# Heavy- and light-chain substitutions against the copper chaperone CopZ

The target is the putative copper chaperone CopZ from Gemella.

Target sequence: MKRFKIGGMGCTHCVRIIEETVSALDNVKSASVDFENKVLTVEYVEGEKVDEIIKAVEEIGYELTEI

Starting antibody Fv, with each chain numbered sequentially from its first residue: VH: QVQLQESGPGLVKPSETLSLTCTVSGGSMKYVVLLWGWIRQPPGKGLEWIGSIDYKGDTLYNPSLKSRVTISVDTSKNQFSLKMNSMTAADTAVYYCARMNGLRDYDGSGYYYVMIRYWGQGTLVTVSS VL: QSALTQPPSVSGAPGQRVAISCTGSSANISDENHVHWYQQLPRTAPKLLIYGDGNRQSGVPDRFSGSQSGTSASLVITGLQPEDEADYFCQSFDISLGAVVFGTGTKVTVL

A model of the two together, with the target as the first chain:
Amino acid sequence: MKRFKIGGMGCTHCVRIIEETVSALDNVKSASVDFENKVLTVEYVEGEKVDEIIKAVEEIGYELTEI
Amino acid sequence: QVQLQESGPGLVKPSETLSLTCTVSGGSMKYVVLLWGWIRQPPGKGLEWIGSIDYKGDTLYNPSLKSRVTISVDTSKNQFSLKMNSMTAADTAVYYCARMNGLRDYDGSGYYYVMIRYWGQGTLVTVSS
Amino acid sequence: QSALTQPPSVSGAPGQRVAISCTGSSANISDENHVHWYQQLPRTAPKLLIYGDGNRQSGVPDRFSGSQSGTSASLVITGLQPEDEADYFCQSFDISLGAVVFGTGTKVTVL
């Protein structure tokens, strides 16, 4: 389980965009965005590289930093 | 960083078919929330969305243009394309390719949120005899 | 196809506040159908300025702000600068048409 701070997110549509993008990545079991705290929590099946999660979210237009 | 580049002829004869390609670099096309779109702007006028396609090949078209527009995607080449039949002088415009974010309604009724994050530089297409 | 309506032009002196309206219908502007704003400098492609519920794209100065209420939206530029002279377009998705729709465009002139 890994947690990330989210930049550039200001609406519930942004929550869905991020969750749908990250949940579709290989080896991701679940992705949940806490809108109030601007935190993404990712649970994965195997040790997945943090870099792929950050890359995917940045490629769709948001910022992630690992906590 | 993601870049979009239009390519194709700048001059098309009336009644002929426009064919444009957009090459995507600096990022993957294969995200479920991304749409790849075409938008045009006649000189000195407003913007008109032509249509969009997702990486699986599912299309959405402007109803007023739908009968003469085909958009396709080739993810192995990081490209998507536009064909527009039966061109007239009214179709003279700058044509932009674009990367968009889109969400479908939870009940499956279609899109309800579409936003354009990145635009290509645009290419002028003139329809002239 | 239904367009979003904008004033054709607005003007202001440097340092002033200008506002650009975007008027639509319940099919294209609502609590769930957000309005996005694009700036188009002369002879360039449009670029995203404001998206969703008033979010500024990275690199956009905080003197640009967006809001919406009912079937209308507004882009406000405070502290108007000469480089803000451009065309501005609103955009949303029309659920009745199944289409992306743009506003008619507003030219901002800095006096």
């Amino acid at each position: 389980m890994k947690r990330f701070k989210i930049g550039g997110m200001g609406c519930t549509h942004c929550v869905r965009i991020i969750e749908e993008t990250v949940s579709a990545l290989d080896n991701v079991k679940s992705a949940s965005v806490d809108f109030e705290n601007k935190v993404l929590t990712v649970e994965y099946v195997e040790g997945e590289k943090v870099d792929e999660i950050i890359k995917a979210v940045e490629e769709i237009g948001y910022e992630l930093t690992e906590i | 960083q993601v870049q979009l580049q239009e390519s194709g002829p700048g001059l098309v004869k009336p009644s002929e078919t426009l064919s444009l390609t957009c090459t995507v670099s600096g990022g993957s096309m294969k995200y479920v929330v991304l749409l790849w779109g075409w938008i045009r702007q006649p000189p000195g006028k407003g913007l008109e969305w032509i249509g969009s396609i997702d990486y699986k090949g599912d299309t959405l078209y402007n109803p007023s243009l739908k009968s003469r527009v085909t958009i396709s995607v080739d993810t192995s080449k990081n490209q998507f394309s536009l064909k527009m039949n039966s061109m007239t002088a009214a179709d003279t415009a700058v044509y932009y390719c674009a990367r968009m974010n889109g969400l479908r309604d939870y009940d499956g009724s279609g899109y309800y949120y579409v936003m354009i994050r990145y635009w290509g530089q645009g290419t002028l297409v003139t329809v002239s005899s | 196809q239904s367009a979003l309506t904008q004033p054709p032009s607005v003007s202001g002196a440097p340092g002033q506040r200008v506002a650009i309206s975007c008027t639509g219908s319940s099919a294209n502007i609502s609590d769930e159908n957000h309005v996005h704003w694009y700036q188009q400098l002369p002879r360039t492609a449009p670029k995203l300025l404001i998206y969703g519920d008033g979010n500024r794209q990275s690199g956009v100065p905080d003197r640009f702000s967006g809001s919406q209420s009912g079937t209308s939206a507004s882009l406000v530029i405070t502290g108007l600068q000469p480089e803000d002279e451009a065309d501005y377009f609103c955009q949303s998705f029309d659920i009745s048409l199944g289409a992306v729709v743009f506003g008619t465009g507003t030219k901002v002139t800095v006096l």

Every structure here is a computed model, and every statement about better or worse binding comes from scoring those modelled interfaces, not from a laboratory measurement.

## Heavy-chain R117Q

The first variant carries one substitution in CDR-H3, heavy-chain R117Q. Predicted binding is improved by a large margin, and the substitution is carried forward into the parent sequence.

In the starting design, the R117 side chain hydrogen-bonds to the backbone of target residues I60 and G61 and also packs against G61. Q117 is shorter and uncharged, and it keeps only the hydrogen bond to the backbone of I60. Elsewhere, heavy-chain Y31 loses its packing on T21, while V33 and L34 lose theirs on I60. The contact list therefore gets shorter, and it does not explain the gain. One possible reason is that a neutral polar side chain can still serve the I60 backbone without burying a positive charge there.

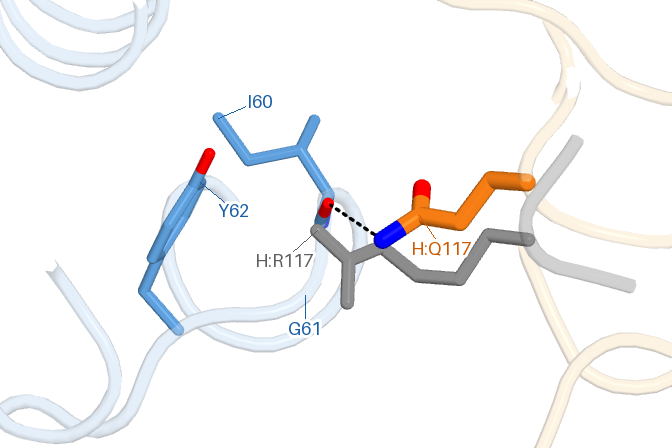
Close-up of heavy-chain R117Q with target residues I60, G61 and Y62; the old side chain is gray, the new one orange and the target's residues blue. Only one of the repeated predictions is pictured each time, with dashes for its possible hydrogen bonds; the text goes by what most predictions agree on, which may be fewer bonds.

## Heavy-chain Y106W/Y112E/Q117S

This variant changes three CDR-H3 positions at once: heavy-chain Y106W, Y112E and Q117S. Predicted binding is reduced, so none of the three enters the parent sequence.

Before the change, Y106 packs on target R16, Y112 packs on H13 and R16 and hydrogen-bonds to R16, and Q117 holds the backbone of I60. Afterwards W106 and S117 have no steady contact with the target. E112 still packs on H13 and forms a salt bridge with R16, a sensible pairing of opposite charges. Heavy-chain R99 also loses its hydrogen bond to the backbone of I60, although Y31, V33 and L34 regain some packing. The new salt bridge evidently does not make up for the rest, perhaps because serine is too short to replace glutamine's contact. With three substitutions made together, the loss cannot be pinned on any one of them.

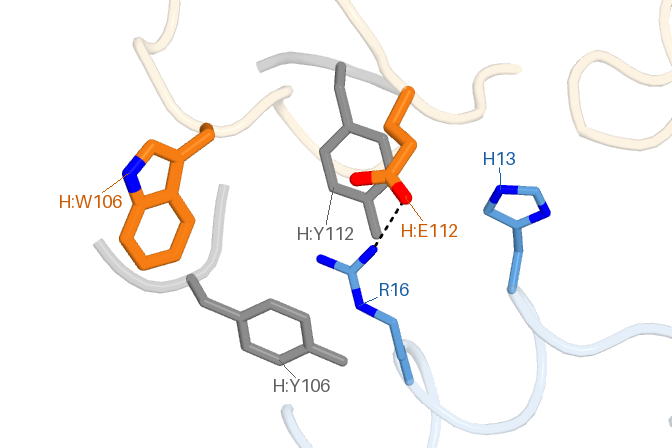
Close-up of heavy-chain Y112E and Y106W with target residues H13 and R16.

## Heavy-chain R104Y/Y112N with light-chain D53S

Here two CDR-H3 substitutions, heavy-chain R104Y and Y112N, are joined by light-chain D53S in CDR-L2. The modelled interaction gets weaker, and the parent sequence stays as it was.

The contact at position 104 is a hydrogen bond from the binder's own backbone to target R16, and it survives the change from arginine to tyrosine. Position 112 changes more: Y112 packs on H13 and R16 and hydrogen-bonds to R16, whereas N112 has no steady contact. On the light chain, D53 has only a marginal contact with C11, and S53 has none; nearby N55 also loses its hydrogen bond to the backbone of G10. The loss of a large aromatic side chain at 112 is a plausible contributor, but the three changes were not separated.

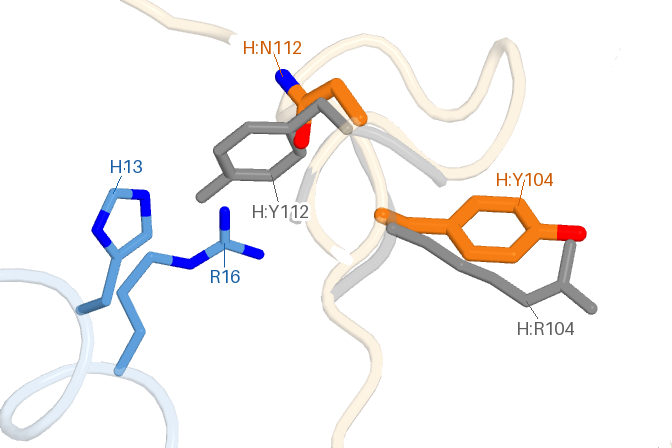
Close-up of heavy-chain Y112N and R104Y with target residues H13 and R16.

## Light-chain N55Y

Light-chain N55Y is a single substitution in CDR-L2, facing the target loop that contains G10 and C11. Predicted binding is essentially unchanged, and N55 stays in the parent sequence.

N55 hydrogen-bonds to the backbone of G10 and packs on G10 and C11. Y55 packs on G10 alone. The larger aromatic ring thus brings no extra contact, and losing the asparagine hydrogen bond carries no visible penalty. This suggests that the model does not depend strongly on that bond.

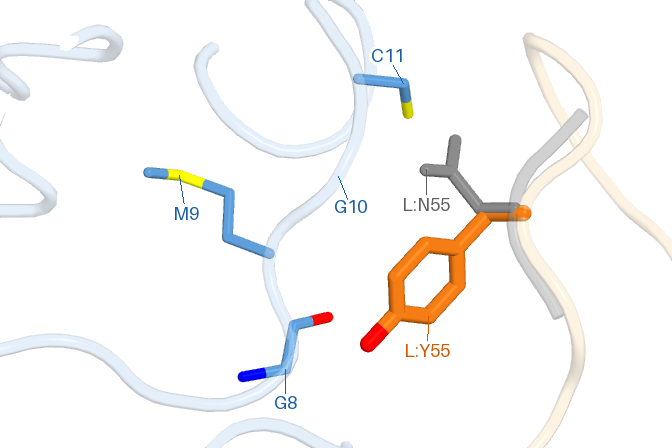
Close-up of light-chain N55Y with target residues G8, M9, G10 and C11.

## Heavy-chain N101Y

Heavy-chain N101Y places an aromatic residue in CDR-H3. Predicted binding is stronger, and Y101 joins the parent sequence.

In the parent sequence, N101 makes only marginal contact with target residues I17 and I60. Y101 packs on I17, I60 and Y62, and its side chain hydrogen-bonds to the backbone of I60. Y31 also regains packing on T21, and R99 gains packing on I60. The likely reason is size and character: tyrosine offers a broad, largely nonpolar surface to two isoleucines and a tyrosine, where asparagine is small and polar.

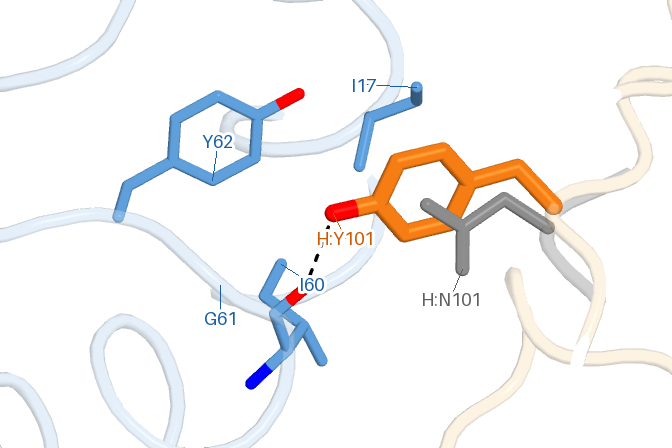
Close-up of heavy-chain N101Y with target residues I17, I60, G61 and Y62.

## Light-chain H34N

The next variant carries light-chain H34N, in CDR-L1. The computed outcome is about the same as for the parent sequence, which keeps H34 for now.

H34 both hydrogen-bonds to target H13 and packs against it. N34 retains the hydrogen bond but loses the packing, as expected of a smaller side chain. Heavy-chain Y31 also loses its packing on T21. Since the prediction barely moves, the packing of H34 on H13 appears to matter little.

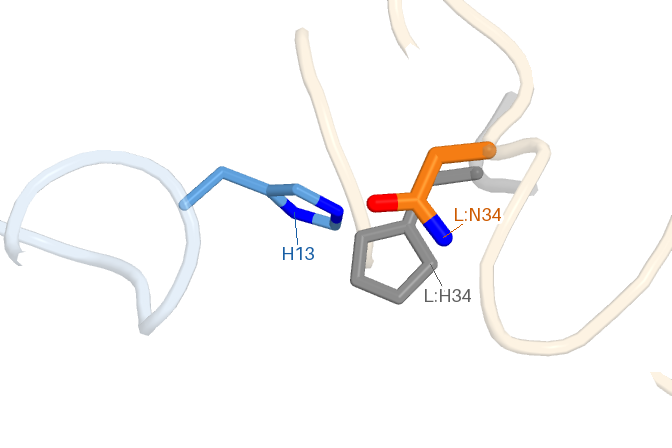
Close-up of light-chain H34N with target residue H13.

## Heavy-chain Y101F

Heavy-chain Y101F removes only the hydroxyl group from the tyrosine in CDR-H3. It leaves predicted binding unchanged, and Y101 is retained.

F101 still packs on I17 and I60 but loses both the packing on Y62 and the hydrogen bond to the backbone of I60. Light-chain Y51 gains a hydrogen bond to the backbone of G8, while Y31 loses its packing on T21. Because phenylalanine does as well as tyrosine here, the aromatic ring on the two isoleucines probably matters more than the hydroxyl.

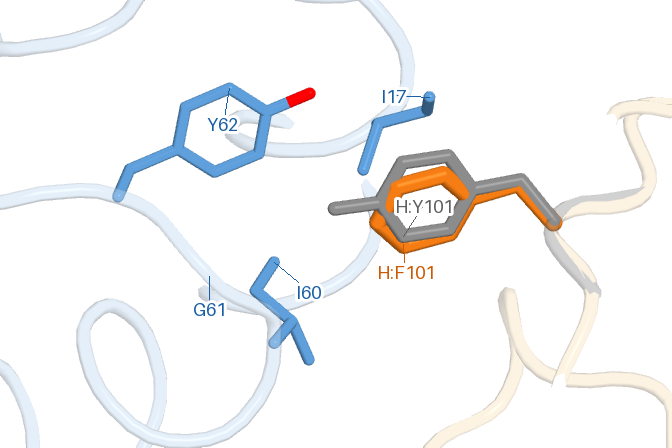
Close-up of heavy-chain Y101F with target residues I17, I60, G61 and Y62.

## Heavy-chain Y106V

With heavy-chain Y106V, a large aromatic side chain in CDR-H3 becomes a small aliphatic one. Predicted binding is unchanged, and Y106 remains.

Y106 packs on target R16. V106 makes no steady contact with the target, yet the prediction holds. The packing on R16 therefore seems to add little to the modelled interface.

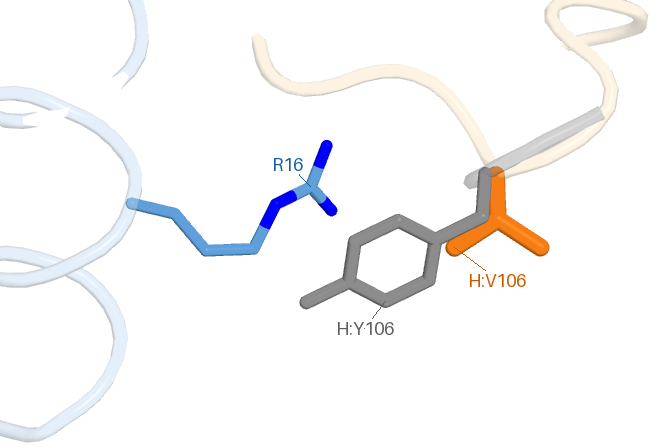
Close-up of heavy-chain Y106V with target residue R16.

## Heavy-chain Y113W with light-chain H34N/N55A

Three substitutions come together here: heavy-chain Y113W in CDR-H3, light-chain H34N in CDR-L1 and light-chain N55A in CDR-L2. The modelled interaction gets stronger, and all three are carried forward.

Y113 packs on target H13. W113 packs on both H13 and I17 and adds a hydrogen bond to H13. N34 keeps its hydrogen bond to H13 without the packing, and A55 keeps its packing on G10 and C11 while giving up the hydrogen bond to the G10 backbone. Light-chain D53 gains a hydrogen bond to T12, whereas Y31 loses its packing on T21 and Y112 its packing on R16. H34N alone had made no difference, so the gain may come from tryptophan's larger aromatic surface, but N55A was never tried alone and the combination itself could matter.

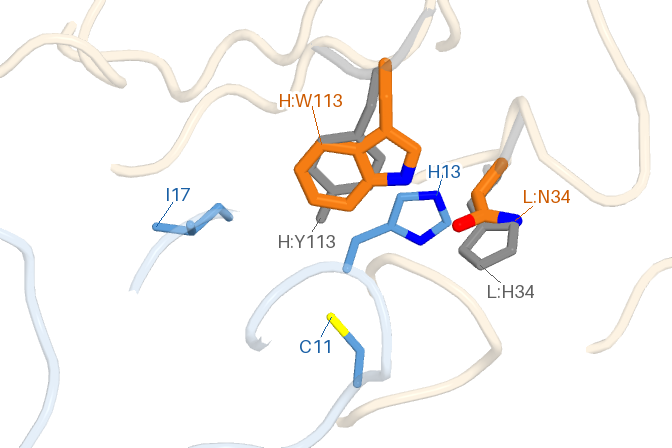
Close-up of heavy-chain Y113W and light-chain H34N with target residues C11, H13 and I17.

## Heavy-chain W113Q

Heavy-chain W113Q swaps the new tryptophan for a smaller polar residue. Predicted binding is reduced, and W113 stays.

Q113 preserves the hydrogen bond to H13 and some packing on it, but the contact with I17 disappears. Heavy-chain Y101 also loses its packing on Y62, and the backbone hydrogen bond from light-chain E32 to H13 is gone, while Y112 regains packing on R16. As the hydrogen bond at 113 persists, the weaker prediction probably reflects the lost aromatic, nonpolar surface.

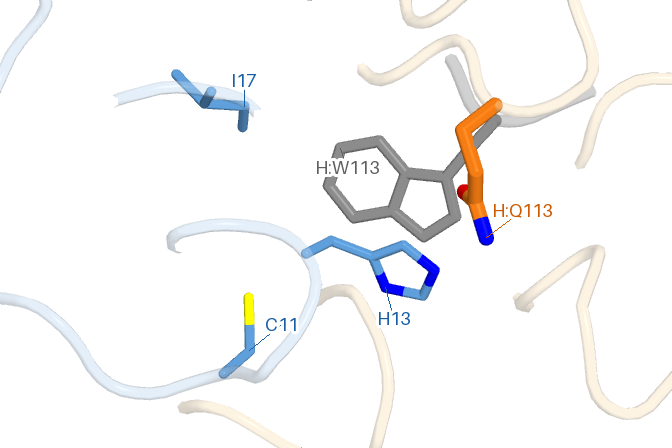
Close-up of heavy-chain W113Q with target residues C11, H13 and I17.

## Heavy-chain L103F

Heavy-chain L103F exchanges one nonpolar CDR-H3 residue for a larger one. Predicted binding is much weaker, and L103 is kept.

L103 packs on target residues H13, R16 and I17, and F103 packs on the same three. The direct contacts therefore do not explain the size of the drop. Around them, V33 loses its packing on I60, Y101 its packing on Y62 and Y106 its packing on R16, while Y31 and light-chain Y51 gain contacts with T21 and C14. A cautious inference is that the bulkier ring fits poorly in a space that suits leucine.

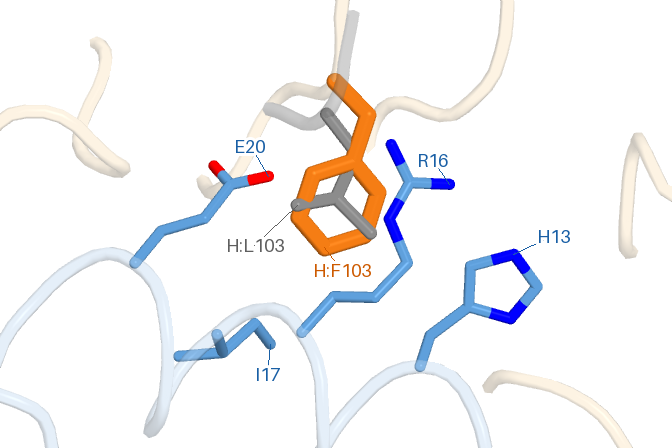
Close-up of heavy-chain L103F with target residues H13, R16, I17 and E20.

## Heavy-chain Y106W

Heavy-chain Y106W, seen earlier as part of a triple change, is now made alone. Predicted binding is about the same, and the parent sequence keeps Y106.

Y106 packs on R16; W106 has no steady contact with the target. A larger aromatic side chain thus gains nothing here, nor does it cost anything noticeable. In this parent sequence, at least, Y106W alone does not weaken the prediction.

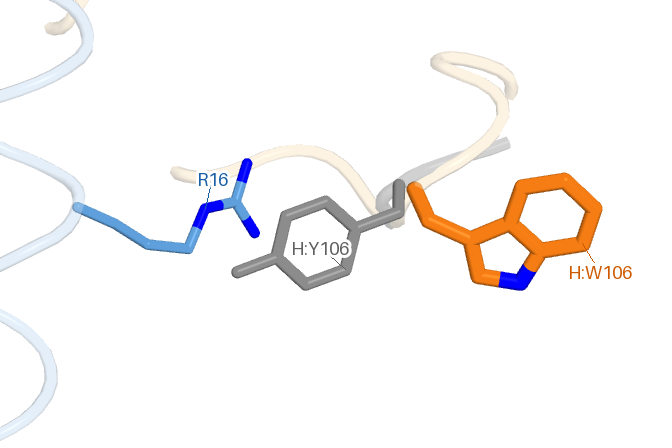
Close-up of heavy-chain Y106W with target residue R16.

## Heavy-chain Y106D

At the same position, heavy-chain Y106D introduces a negative charge opposite target R16. Predicted binding is unchanged, and Y106 is retained.

The packing on R16 is replaced by a salt bridge with R16, and heavy-chain Y112 regains packing on that same residue. Opposite charges make this contact chemically reasonable, yet it brings no predicted advantage, perhaps because R16 is already engaged by other binder residues.

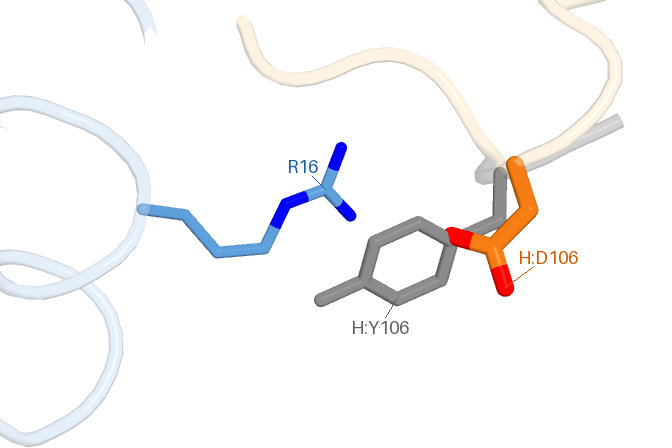
Close-up of heavy-chain Y106D with target residue R16.

## Heavy-chain Y101R

Heavy-chain Y101R puts a positively charged side chain where the aromatic ring had been. Predicted binding falls sharply, and Y101 stays in place.

R101 keeps much of the contact list: it packs on I17 and Y62, hydrogen-bonds to the backbone of I60 and adds a hydrogen bond to Y62. What it loses is the packing on I60. Light-chain Y51 also gains a hydrogen bond to the backbone of G8. Since the extra hydrogen bonds do not help, the likely problem is a charged group placed among largely nonpolar neighbors.

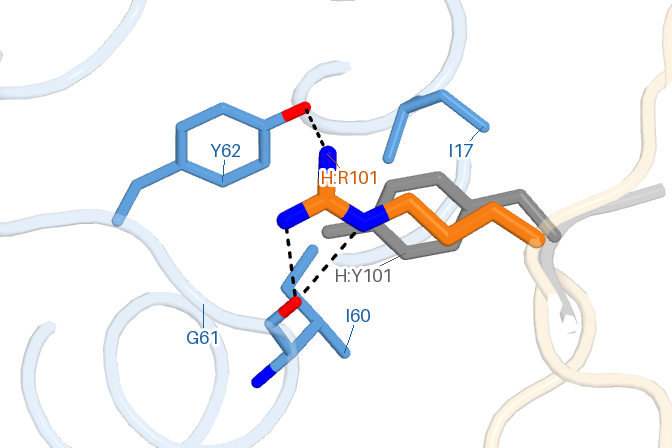
Close-up of heavy-chain Y101R with target residues I17, I60, G61 and Y62.

## Heavy-chain R99M

Heavy-chain R99M replaces a charged CDR-H3 residue with a flexible nonpolar one. The prediction stays level, and R99 is kept.

R99 hydrogen-bonds to the backbone of E59 and I60, whereas M99 packs on I60 instead. Heavy-chain V2, Y31 and L34 gain packing on E59, T21 and I60 respectively, but Q117 loses its hydrogen bond to the I60 backbone and light-chain D53 loses its bond to T12. Nonpolar packing may simply offset the lost polar contacts.

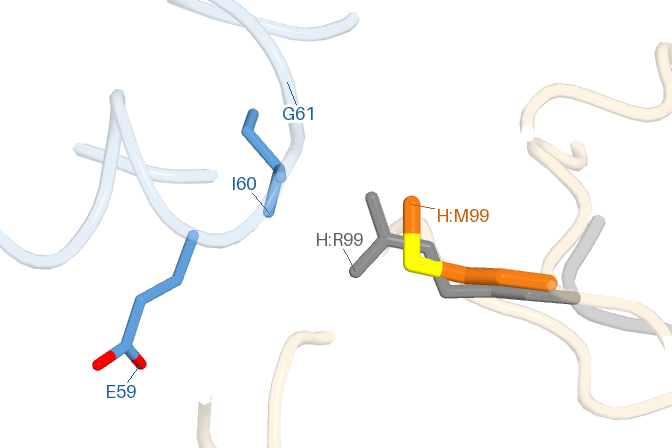
Close-up of heavy-chain R99M with target residues E59, I60 and G61.

## Heavy-chain Y106F

Heavy-chain Y106F keeps the ring and removes the hydroxyl. Predicted binding is again unchanged, and Y106 remains.

F106 has no steady contact with the target, where Y106 packs on R16. The result agrees with those for valine, tryptophan and aspartate: the model tolerates very different side chains at this position.

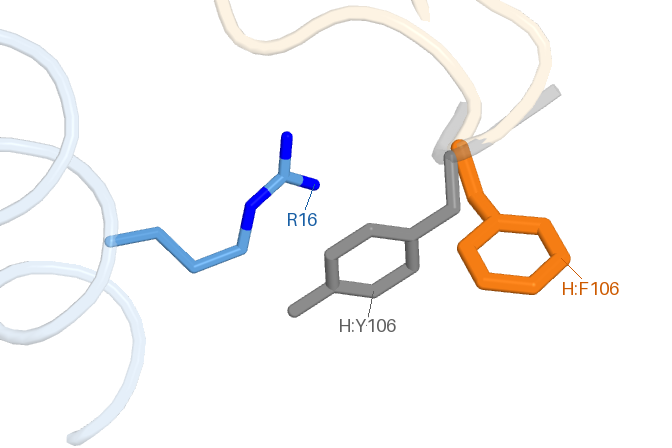
Close-up of heavy-chain Y106F with target residue R16.

## The resulting design

The best design overall carries heavy-chain N101Y/Y113W/R117Q and light-chain H34N/N55A. Its predicted binding is far stronger than that of the starting design, and its modelled interface is confident.

Final sequence: VH: QVQLQESGPGLVKPSETLSLTCTVSGGSMKYVVLLWGWIRQPPGKGLEWIGSIDYKGDTLYNPSLKSRVTISVDTSKNQFSLKMNSMTAADTAVYYCARMYGLRDYDGSGYYWVMIQYWGQGTLVTVSS VL: QSALTQPPSVSGAPGQRVAISCTGSSANISDENNVHWYQQLPRTAPKLLIYGDGARQSGVPDRFSGSQSGTSASLVITGLQPEDEADYFCQSFDISLGAVVFGTGTKVTVL

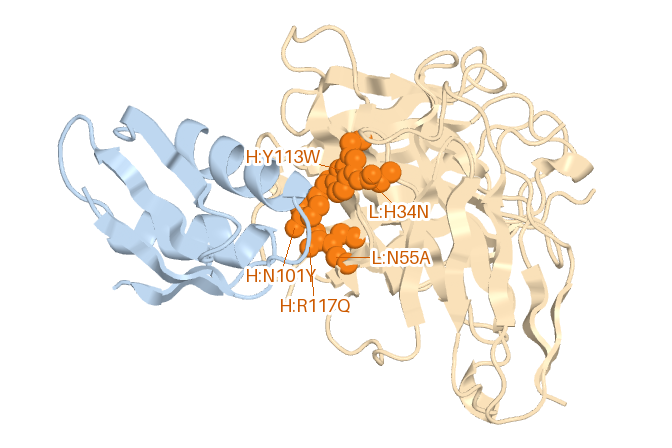
The whole final complex, with the target pale blue, the binder pale orange and the side chains that differ from the start shown as orange spheres.

## What this target wants from a binder

The predictions favor a nonpolar, partly aromatic CDR-H3 set against target residues H13, I17 and I60. Position 101 is the clearest case: tyrosine improves on asparagine, phenylalanine matches tyrosine, and arginine is much worse. An aromatic ring is favored there, and a positive charge is best avoided. At 113, tryptophan is favored over glutamine; its edge over tyrosine is likely but unproven, because that change arrived with two others. At 103, leucine is strongly preferred to phenylalanine, so more bulk is not always better.

At 117, neutral glutamine is favored over arginine. Serine there, like glutamate or asparagine at 112, appeared only in weaker combinations, so keeping Q117 and Y112 is the cautious choice.

Other positions are more forgiving. Position 106 accepts valine, tryptophan, aspartate or phenylalanine without a predicted change, and 99 accepts methionine. On the light chain, asparagine can replace histidine at 34, and tyrosine can replace asparagine at 55; alanine at 55 is compatible with the best design, though its own effect is unknown. Heavy-chain Y31, V32 and V33 contact the target's helices in the final model but were never varied, so their importance remains open.

The broader lesson is that counting contacts is not enough. Losing some at 117 accompanied a large predicted gain, keeping them at 103 did not prevent a large loss, and a new salt bridge to R16 at 106 changed nothing. For this target, the predictions favor side chains whose size and polarity suit their surroundings over simply adding charge or hydrogen bonds.